# Fitting a helical minibinder to Era

The site on Era, a GTP-binding protein from Pseudomonadota, poses a mixed chemical problem: acidic side chains lie among arginines, hydrophobic patches and exposed strand backbone. A binder must cover this surface while compensating for the water it strips from polar groups.

Target sequence: MRLKSEIWVKAYVRRLASAGQQAYVVRHGDDDAGAIYIRINLLDGTSCLFGPAPASLSGAETDRRWVGHFKGEARADMEVDASLEREARTDPDLWIVEVESRNGAHGLEGWLTDA

Starting minibinder, 74 residues: DFREVFRHLMRLANEKGDDAYKAYLKYYRILRMGDSEEARRDFKELLRRVAYQIADSEEEAEEYIEELFELLDQ

Here is the predicted structure of the unmutated complex.
Amino acid sequence: MRLKSEIWVKAYVRRLASAGQQAYVVRHGDDDAGAIYIRINLLDGTSCLFGPAPASLSGAETDRRWVGHFKGEARADMEVDASLEREARTDPDLWIVEVESRNGAHGLEGWLTDA
Amino acid sequence: DFREVFRHLMRLANEKGDDAYKAYLKYYRILRMGDSEEARRDFKELLRRVAYQIADSEEEAEEYIEELFELLDQ
Repeated sequence: MRLKSEIWVKAYVRRLASAGQQAYVVRHGDDDAGAIYIRINLLDGTSCLFGPAPASLSGAETDRRWVGHFKGEARADMEVDASLEREARTDPDLWIVEVESRNGAHGLEGWLTDA
Repeated sequence: DFREVFRHLMRLANEKGDDAYKAYLKYYRILRMGDSEEARRDFKELLRRVAYQIADSEEEAEEYIEELFELLDQ
């Protein structure tokens, strides 16, 4: 019913590649249910970070949802690095995918939710 | 600059089903050093370590290193 994390990540990276966007897996998480974090590198020393929406906001849906960390705002790469390090220390099963995008396009629009 | 070479490194790691998370963190530290001989030396060391981490053999690792260093020298 819900796609396994590995399959979702592979499909996402492939879809971005077919649109000419550079994306890659920075950290390989649990194949089945690993939380998926998406970093949007704006190539100007800042990045946006999207993480899994809280379970209470996901409800009974079969699809994954994402919420923007830092209220969806771009932050200095150092801040995003530190945030991701903390998340990975707490949850060793998480995935990190980095997307390089000068204009901020990321392909998550259909999966976003408000926190 | 280092970004194109690092993208190539990450592509190699992803093709092997591996990741390079510690190398990813080190890469960002190197970028903040700016364009210097020290940064370039540290980056080459990083490329070499990851190539050996992801390769199935010493021969394959050296092939990756040759590709990466050639790209870096462009």

Every structure and binding outcome here is computed rather than measured. Each mutant is ranked against the parent sequence, the best design so far. Edits are always in the binder, and target residues are marked as Era's.

## The two contact helices and their connecting loop

Tyr21 rests against Era's Arg27, Ala88 and Ile96. Should changing tyrosine 21 to leucine boost binding? No, expect a decline. The mutant has no reliable pose, perhaps because leucine cannot span the surface that the ring covers.

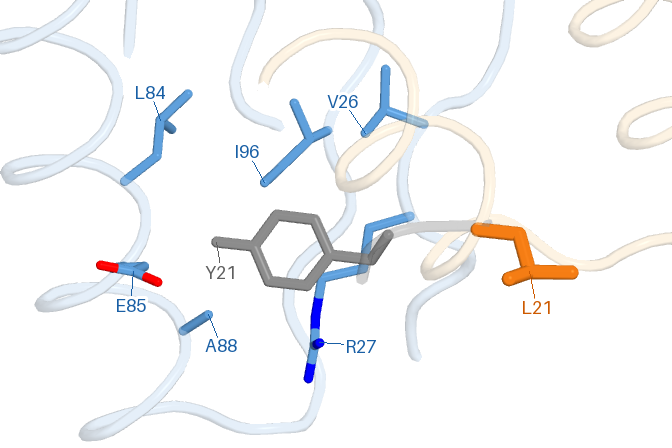
Tyrosine 21 (gray) to leucine (orange), overlaid on the parent pose, with Era's Arg27, Ala88 and Ile96 (blue). Here and below, any dashes link polar atoms that lie close in one sampled model; the description keeps to bonds found in a majority of the models.

Asn14 hydrogen-bonds to the backbone of Era's Val25, and Leu25 touches Era's Glu85. Is predicted binding lower or higher after asparagine 14 to serine plus leucine 25 to valine? Lower. Placement becomes uncertain; either shorter side chain might fail to reach its partner.

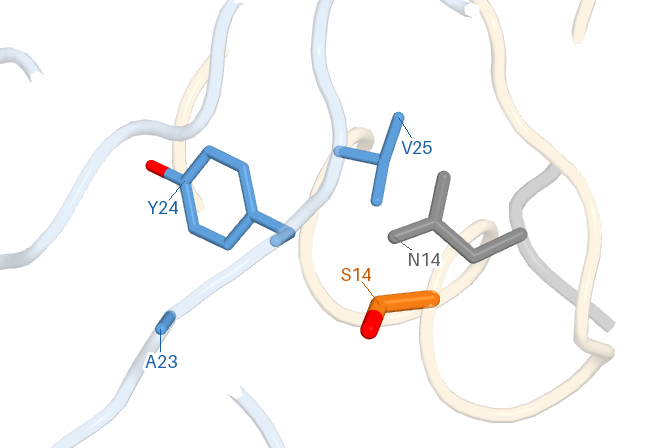
Asparagine 14 to serine, beside Era's Tyr24 and Val25.

How does tyrosine 21 to methionine rate, at the contact with Era's Arg27, Ala88 and Ile96? Harmful, the prediction suggests. No dependable pose emerges, so a flexible hydrophobic chain seems a poor substitute for the ring too.

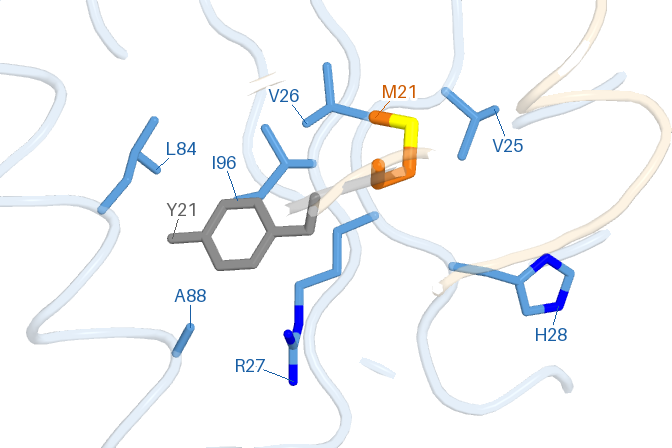
Tyrosine 21 to methionine, overlaid on the parent pose near Era's Arg27, Ala88 and Ile96.

Asp18, in the loop, has no lasting target contact, while Leu25 meets Era's Glu85. Is aspartate 18 to tyrosine plus leucine 25 to arginine harmful or helpful to the modelled complex? Helpful, and both edits enter the parent sequence. Arg25 forms a salt bridge with Era's Glu85, while Tyr18 finds no steady partner. Elsewhere, Arg3 and Asp19 gain salt bridges to Era's Glu100 and Arg27, respectively, and Ala20 gains a backbone hydrogen bond to Era's Val26. Charge pairing plausibly helps, though the edits are not separated.

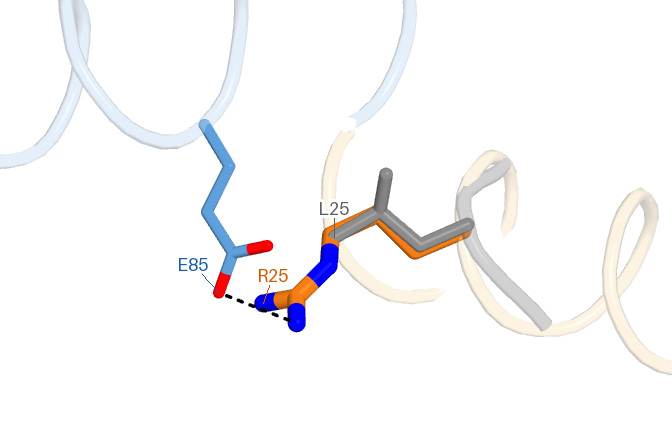
Leucine 25 to arginine, beside Era's Glu85.

In this parent, Tyr21 keeps its packing and shares a backbone hydrogen bond with Era's Val26. Should tyrosine 21 to leucine boost binding here? No, expect a steep decline. The pose is again unresolved, consistent with a need for the broad ring.

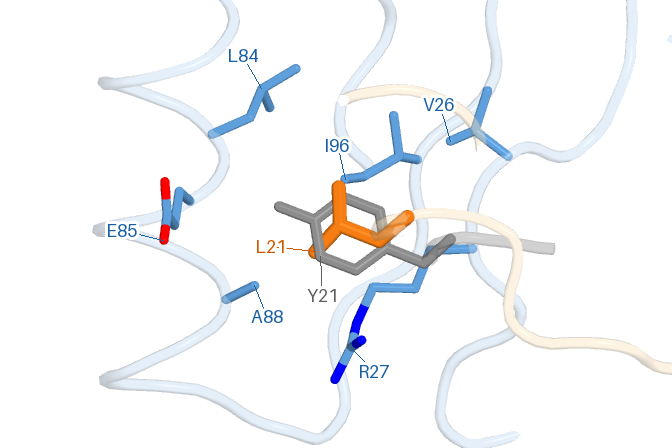
Tyrosine 21 to leucine, near Era's Val26, Arg27 and Ile96.

Asn14 and Tyr21 meet Era's backbone at Val25 and Val26. Is predicted binding lower or higher after asparagine 14 to serine with tyrosine 21 to leucine? Much lower, with no trustworthy pose. The leucine edit alone produces a large drop, so serine's share is unknown.

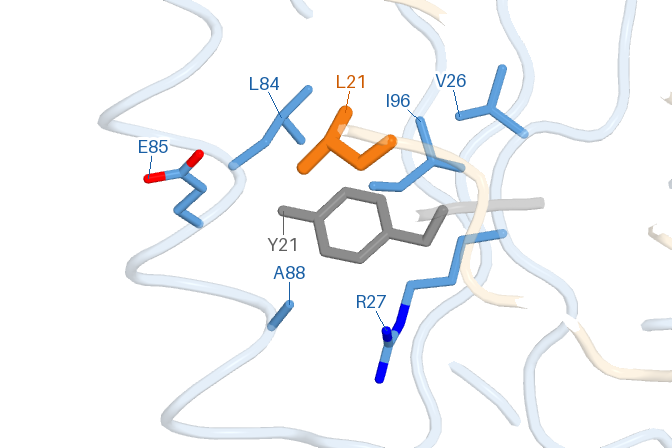
Tyrosine 21 to leucine, near Era's Arg27, Ala88 and Ile96.

## Era's acidic side chains and neighbouring strand

Arg3 touches Era's Leu43 and pairs with its Glu100. How does arginine 3 to tyrosine rate? Very harmful, by prediction. The binder cannot be placed reliably, possibly because a neutral ring cannot replace the positive charge.

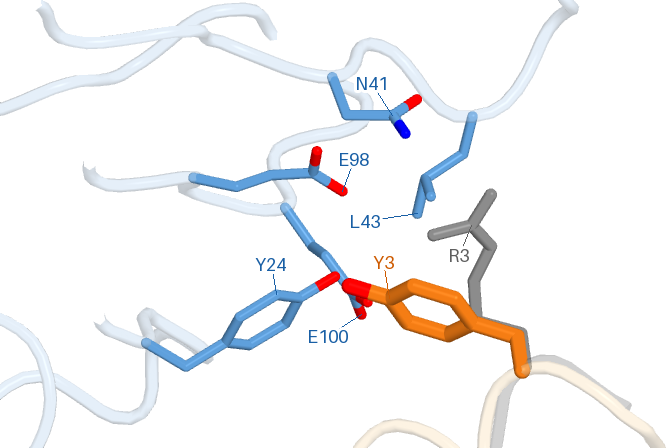
Arginine 3 to tyrosine, overlaid on the parent pose near Era's Leu43 and Glu100.

Arg32 lies against Era's Met78 and forms a salt bridge with its Asp81. Is arginine 32 to glycine harmful or helpful to the modelled complex? Very harmful, leaving the pose uncertain. Glycine removes the side chain and may also loosen the helix.

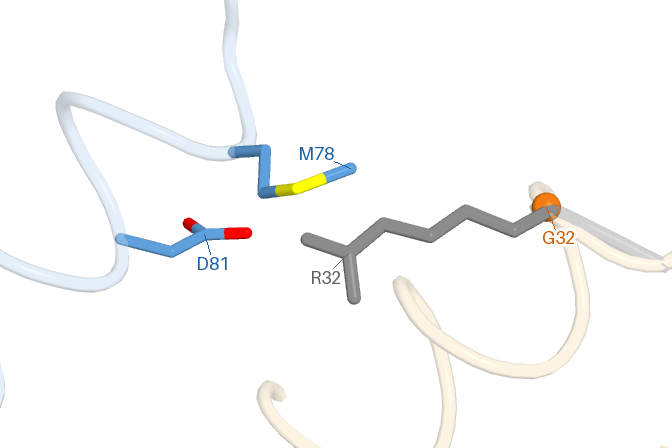
Arginine 32 to glycine, overlaid on the parent pose near Era's Met78 and Asp81.

The binder's Tyr24 touches Era's Val26 and hydrogen-bonds to its Arg39 and Glu98. Should tyrosine 24 to arginine boost binding? No, expect a large decline. No clear pose emerges. A hydroxyl can both donate and accept hydrogen bonds, whereas arginine probably suits the target's glutamate but repels its arginine.

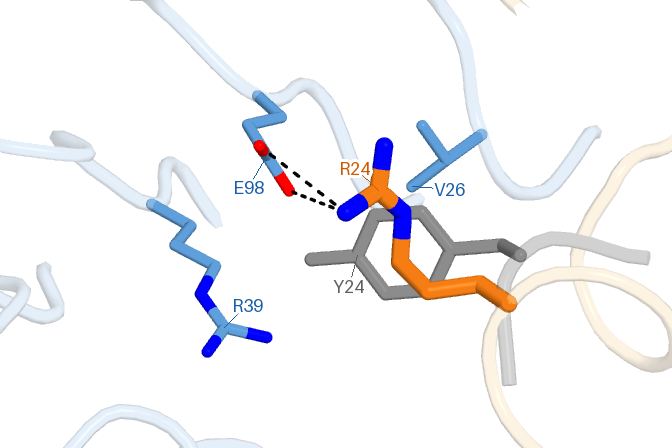
Tyrosine 24 to arginine, among Era's Val26, Arg39 and Glu98.

Ala20 shares a backbone hydrogen bond with Era's Val26. Is predicted binding lower or higher after alanine 20 to isoleucine? Much higher, and the edit joins the parent sequence. Ile20 nestles against that valine in place of the hydrogen bond, probably burying more hydrophobic surface. Meanwhile, Arg3 switches from Era's Glu100 to its Asp77, and Arg7 settles against Era's Leu43 and Glu100.

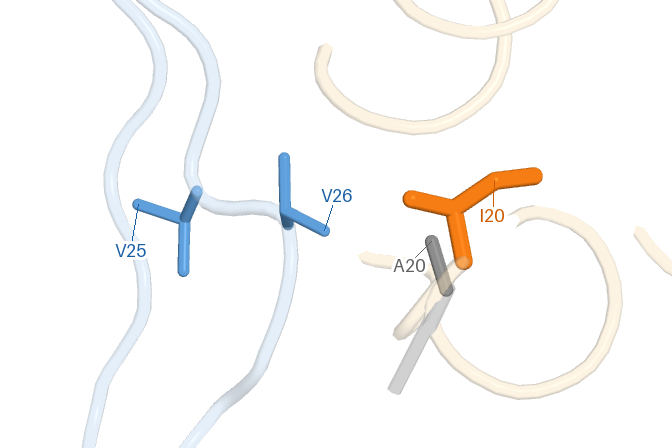
Alanine 20 to isoleucine, beside Era's Val25 and Val26.

## The second helix across Era's helix and sheet

Tyr28 hydrogen-bonds to Era's Arg39 and touches its Asp77 and Asp81; Val50, in the third helix, has no steady target contact. How does tyrosine 28 to arginine with valine 50 to isoleucine rate? Harmful, by prediction. Arg28 pairs with both aspartates but sits near Era's Arg39, so repulsion may outweigh the new salt bridges. Ile50 stays out of contact, though an indirect effect is possible.

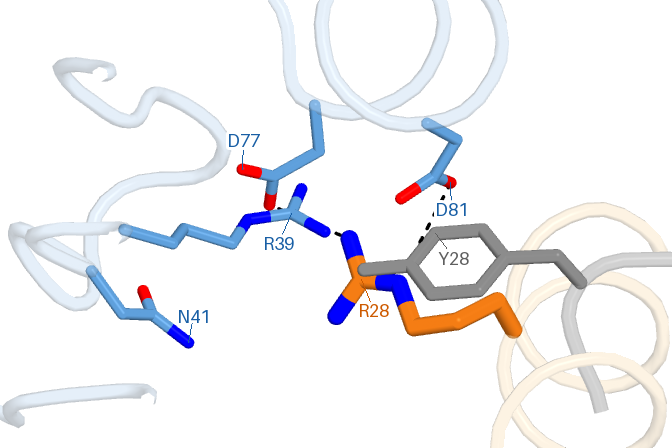
Tyrosine 28 to arginine, near Era's Arg39, Asp77 and Asp81.

Tyr28 has those same partners, while Arg32 bonds to Era's Asp81 and Met78 backbone. Is tyrosine 28 to arginine plus arginine 32 to alanine harmful or helpful to the modelled complex? Harmful. Ala32 loses contact, and Arg28 again pairs with the aspartates close to Era's Arg39. Either edit could contribute.

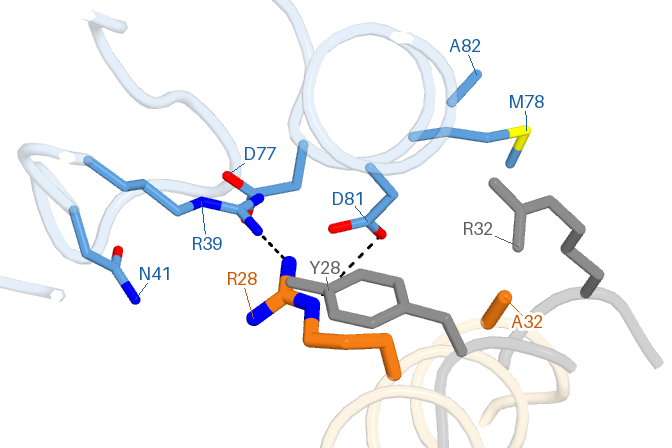
Tyrosine 28 to arginine and arginine 32 to alanine, near Era's Arg39, Met78 and Asp81.

## Charged and polar contacts along both helices

Arg3 pairs with Era's Asp77, and the binder's Tyr24 links Era's Arg39 and Glu98. Should arginine 3 to lysine with tyrosine 24 to asparagine boost binding? No, expect a sharp decline. Placement is unreliable. Lysine keeps the charge, making asparagine's short reach a plausible but unproven cause.

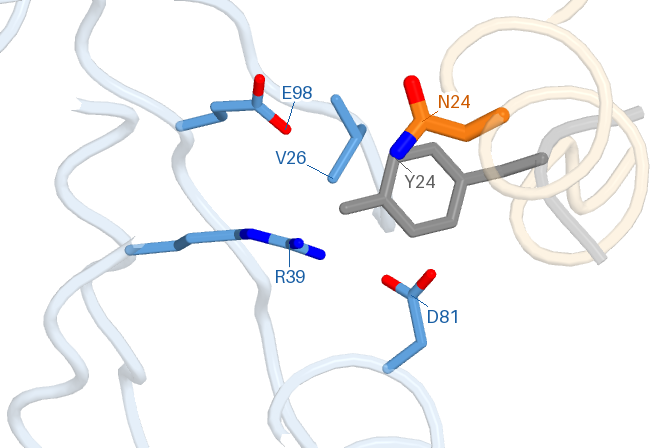
Tyrosine 24 to asparagine, near Era's Val26, Arg39 and Glu98.

Arg11 hydrogen-bonds to Era's Tyr24. Is predicted binding lower or higher after arginine 11 to glutamate? Much lower. Glu11 touches the ring without that bond, and Arg3 loses its salt bridge. Reversing the charge may also be costly near Era's Glu100.

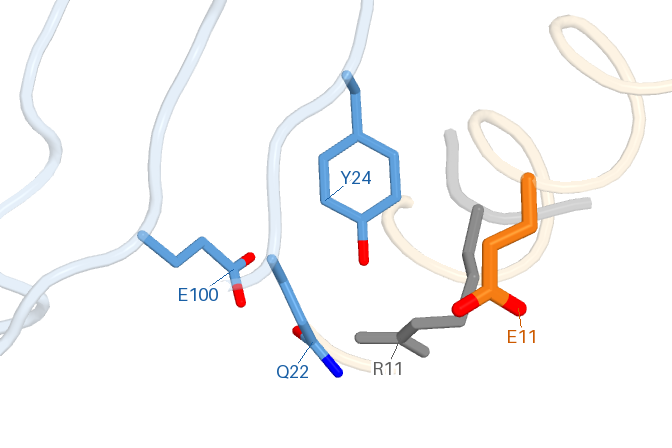
Arginine 11 to glutamate, near Era's Gln22, Tyr24 and Glu100.

Arg25 now pairs with Era's Asp81 and leans on its Glu85. How does arginine 25 to alanine rate? Very harmful, the prediction indicates. Ala25 reaches neither, suggesting that a long, positive side chain matters here.

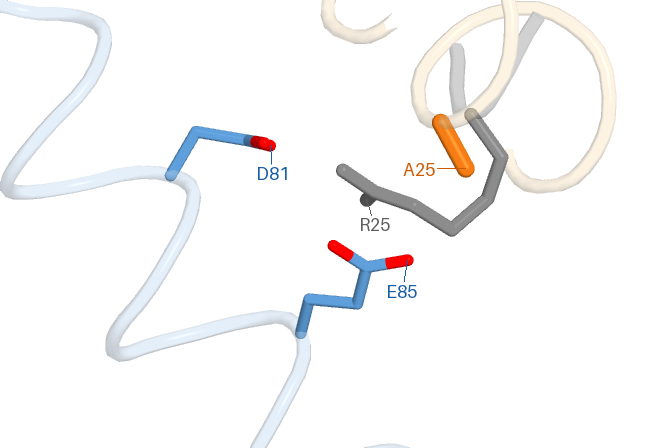
Arginine 25 to alanine, opposite Era's Asp81 and Glu85.

Arg7 touches Era's Leu43 and pairs with its Glu100, while Arg25 pairs with Era's Asp81. Is arginine 7 to valine plus arginine 25 to asparagine harmful or helpful to the modelled complex? Very harmful, with no settled pose. Removing positive charges opposite acids is the likely reason, though each edit's share is unknown.

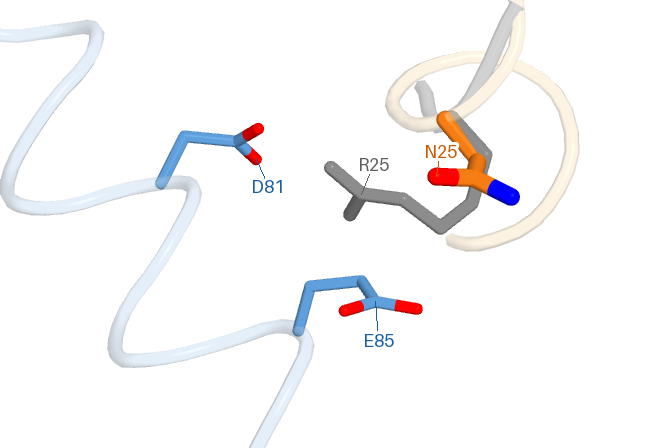
Arginine 25 to asparagine, overlaid on the parent pose near Era's Asp81 and Glu85.

## The loop facing Era's His28

Asp19 hydrogen-bonds to the backbone of Era's His28. Should aspartate 19 to isoleucine boost binding? No, expect a large decline. The pose is uncertain; a wholly nonpolar side chain may be ill suited beside exposed backbone.

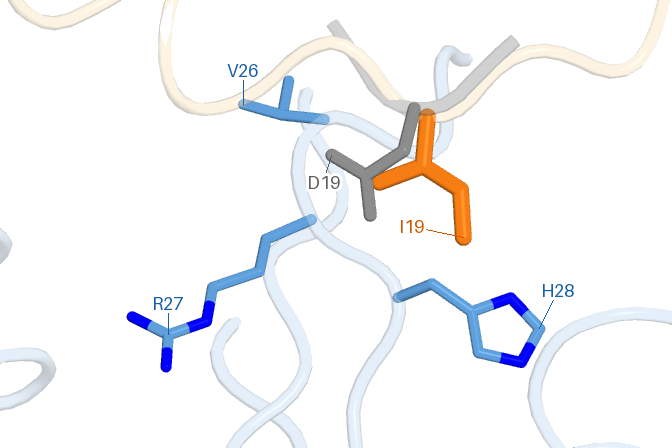
Aspartate 19 to isoleucine, overlaid on the parent pose near Era's Arg27 and His28.

Asp19 holds that backbone contact, and Arg32 engages Era's Met78 and Asp81. Is predicted binding lower or higher after aspartate 19 to glutamate with arginine 32 to alanine? Much lower. Glu19 only grazes Era's Val26, Arg27 and His28, while Ala32 touches Era's Met78 but offers no salt bridge. Glutamate may be too long, although either edit could account for the drop.

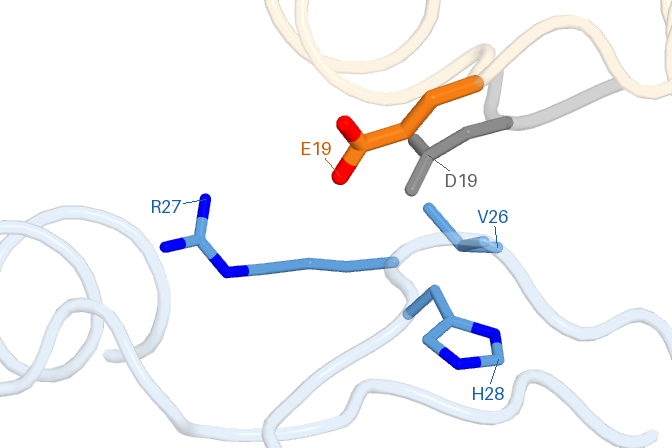
Aspartate 19 to glutamate, near Era's Val26, Arg27 and His28.

How does aspartate 19 to threonine rate, at the same contact with Era's His28? Roughly neutral, by prediction, so the parent sequence stays. Thr19 rests against Era's Val26 and Arg27, while Arg11 and Asn14 lose hydrogen bonds and Ile20 loses its packing. A small polar residue may suffice, but the contacts do not explain why those losses cost so little.

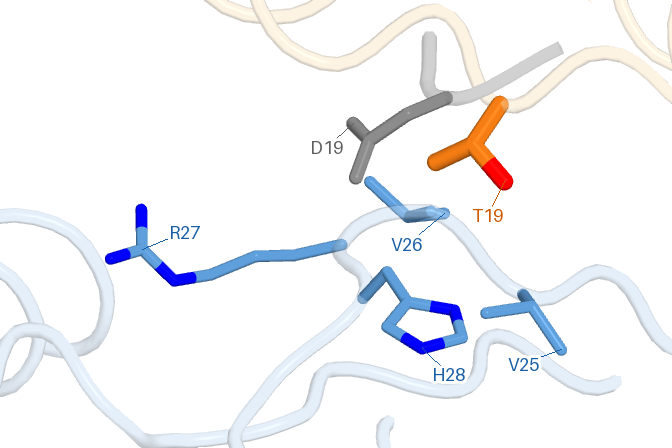
Aspartate 19 to threonine, near Era's Val26, Arg27 and His28.

## The whole interface

The best design carries aspartate 18 to tyrosine, alanine 20 to isoleucine and leucine 25 to arginine. Its predicted binding ranks far above the start, and its interface is modelled with confidence.

Its sequence: DFREVFRHLMRLANEKGYDIYKAYRKYYRILRMGDSEEARRDFKELLRRVAYQIADSEEEAEEYIEELFELLDQ

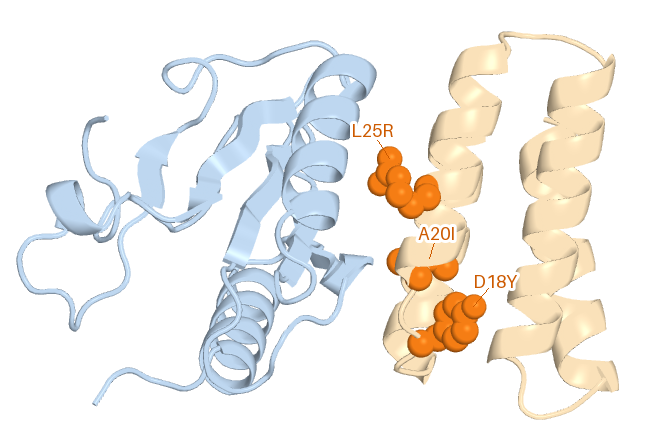
The final complex, with Era pale blue, the binder pale orange and side chains that differ from the start as orange spheres.

What does Era want from a binder? The predictions favor a hydrophobic and aromatic centre on the second helix: isoleucine at 20 against Era's Val26, tyrosine at 21 across its Arg27, Ala88 and Ile96, and tyrosine at 24 linking its Arg39 and Glu98. Around this centre, they favor arginines at binder positions 3, 25 and 32 facing Era's acids, arginine at 11 bonding to Era's Tyr24, and a small polar residue at 19. Keeping the binder's Arg7, Asn14 and Tyr28 also looks sensible, though that evidence comes only from paired edits.

The predictions disfavor replacing the central rings, stripping or reversing the positive charges, and putting isoleucine at 19. They also caution against adding arginine near Era's Arg39, where a like charge may offset the pull of neighbouring acids.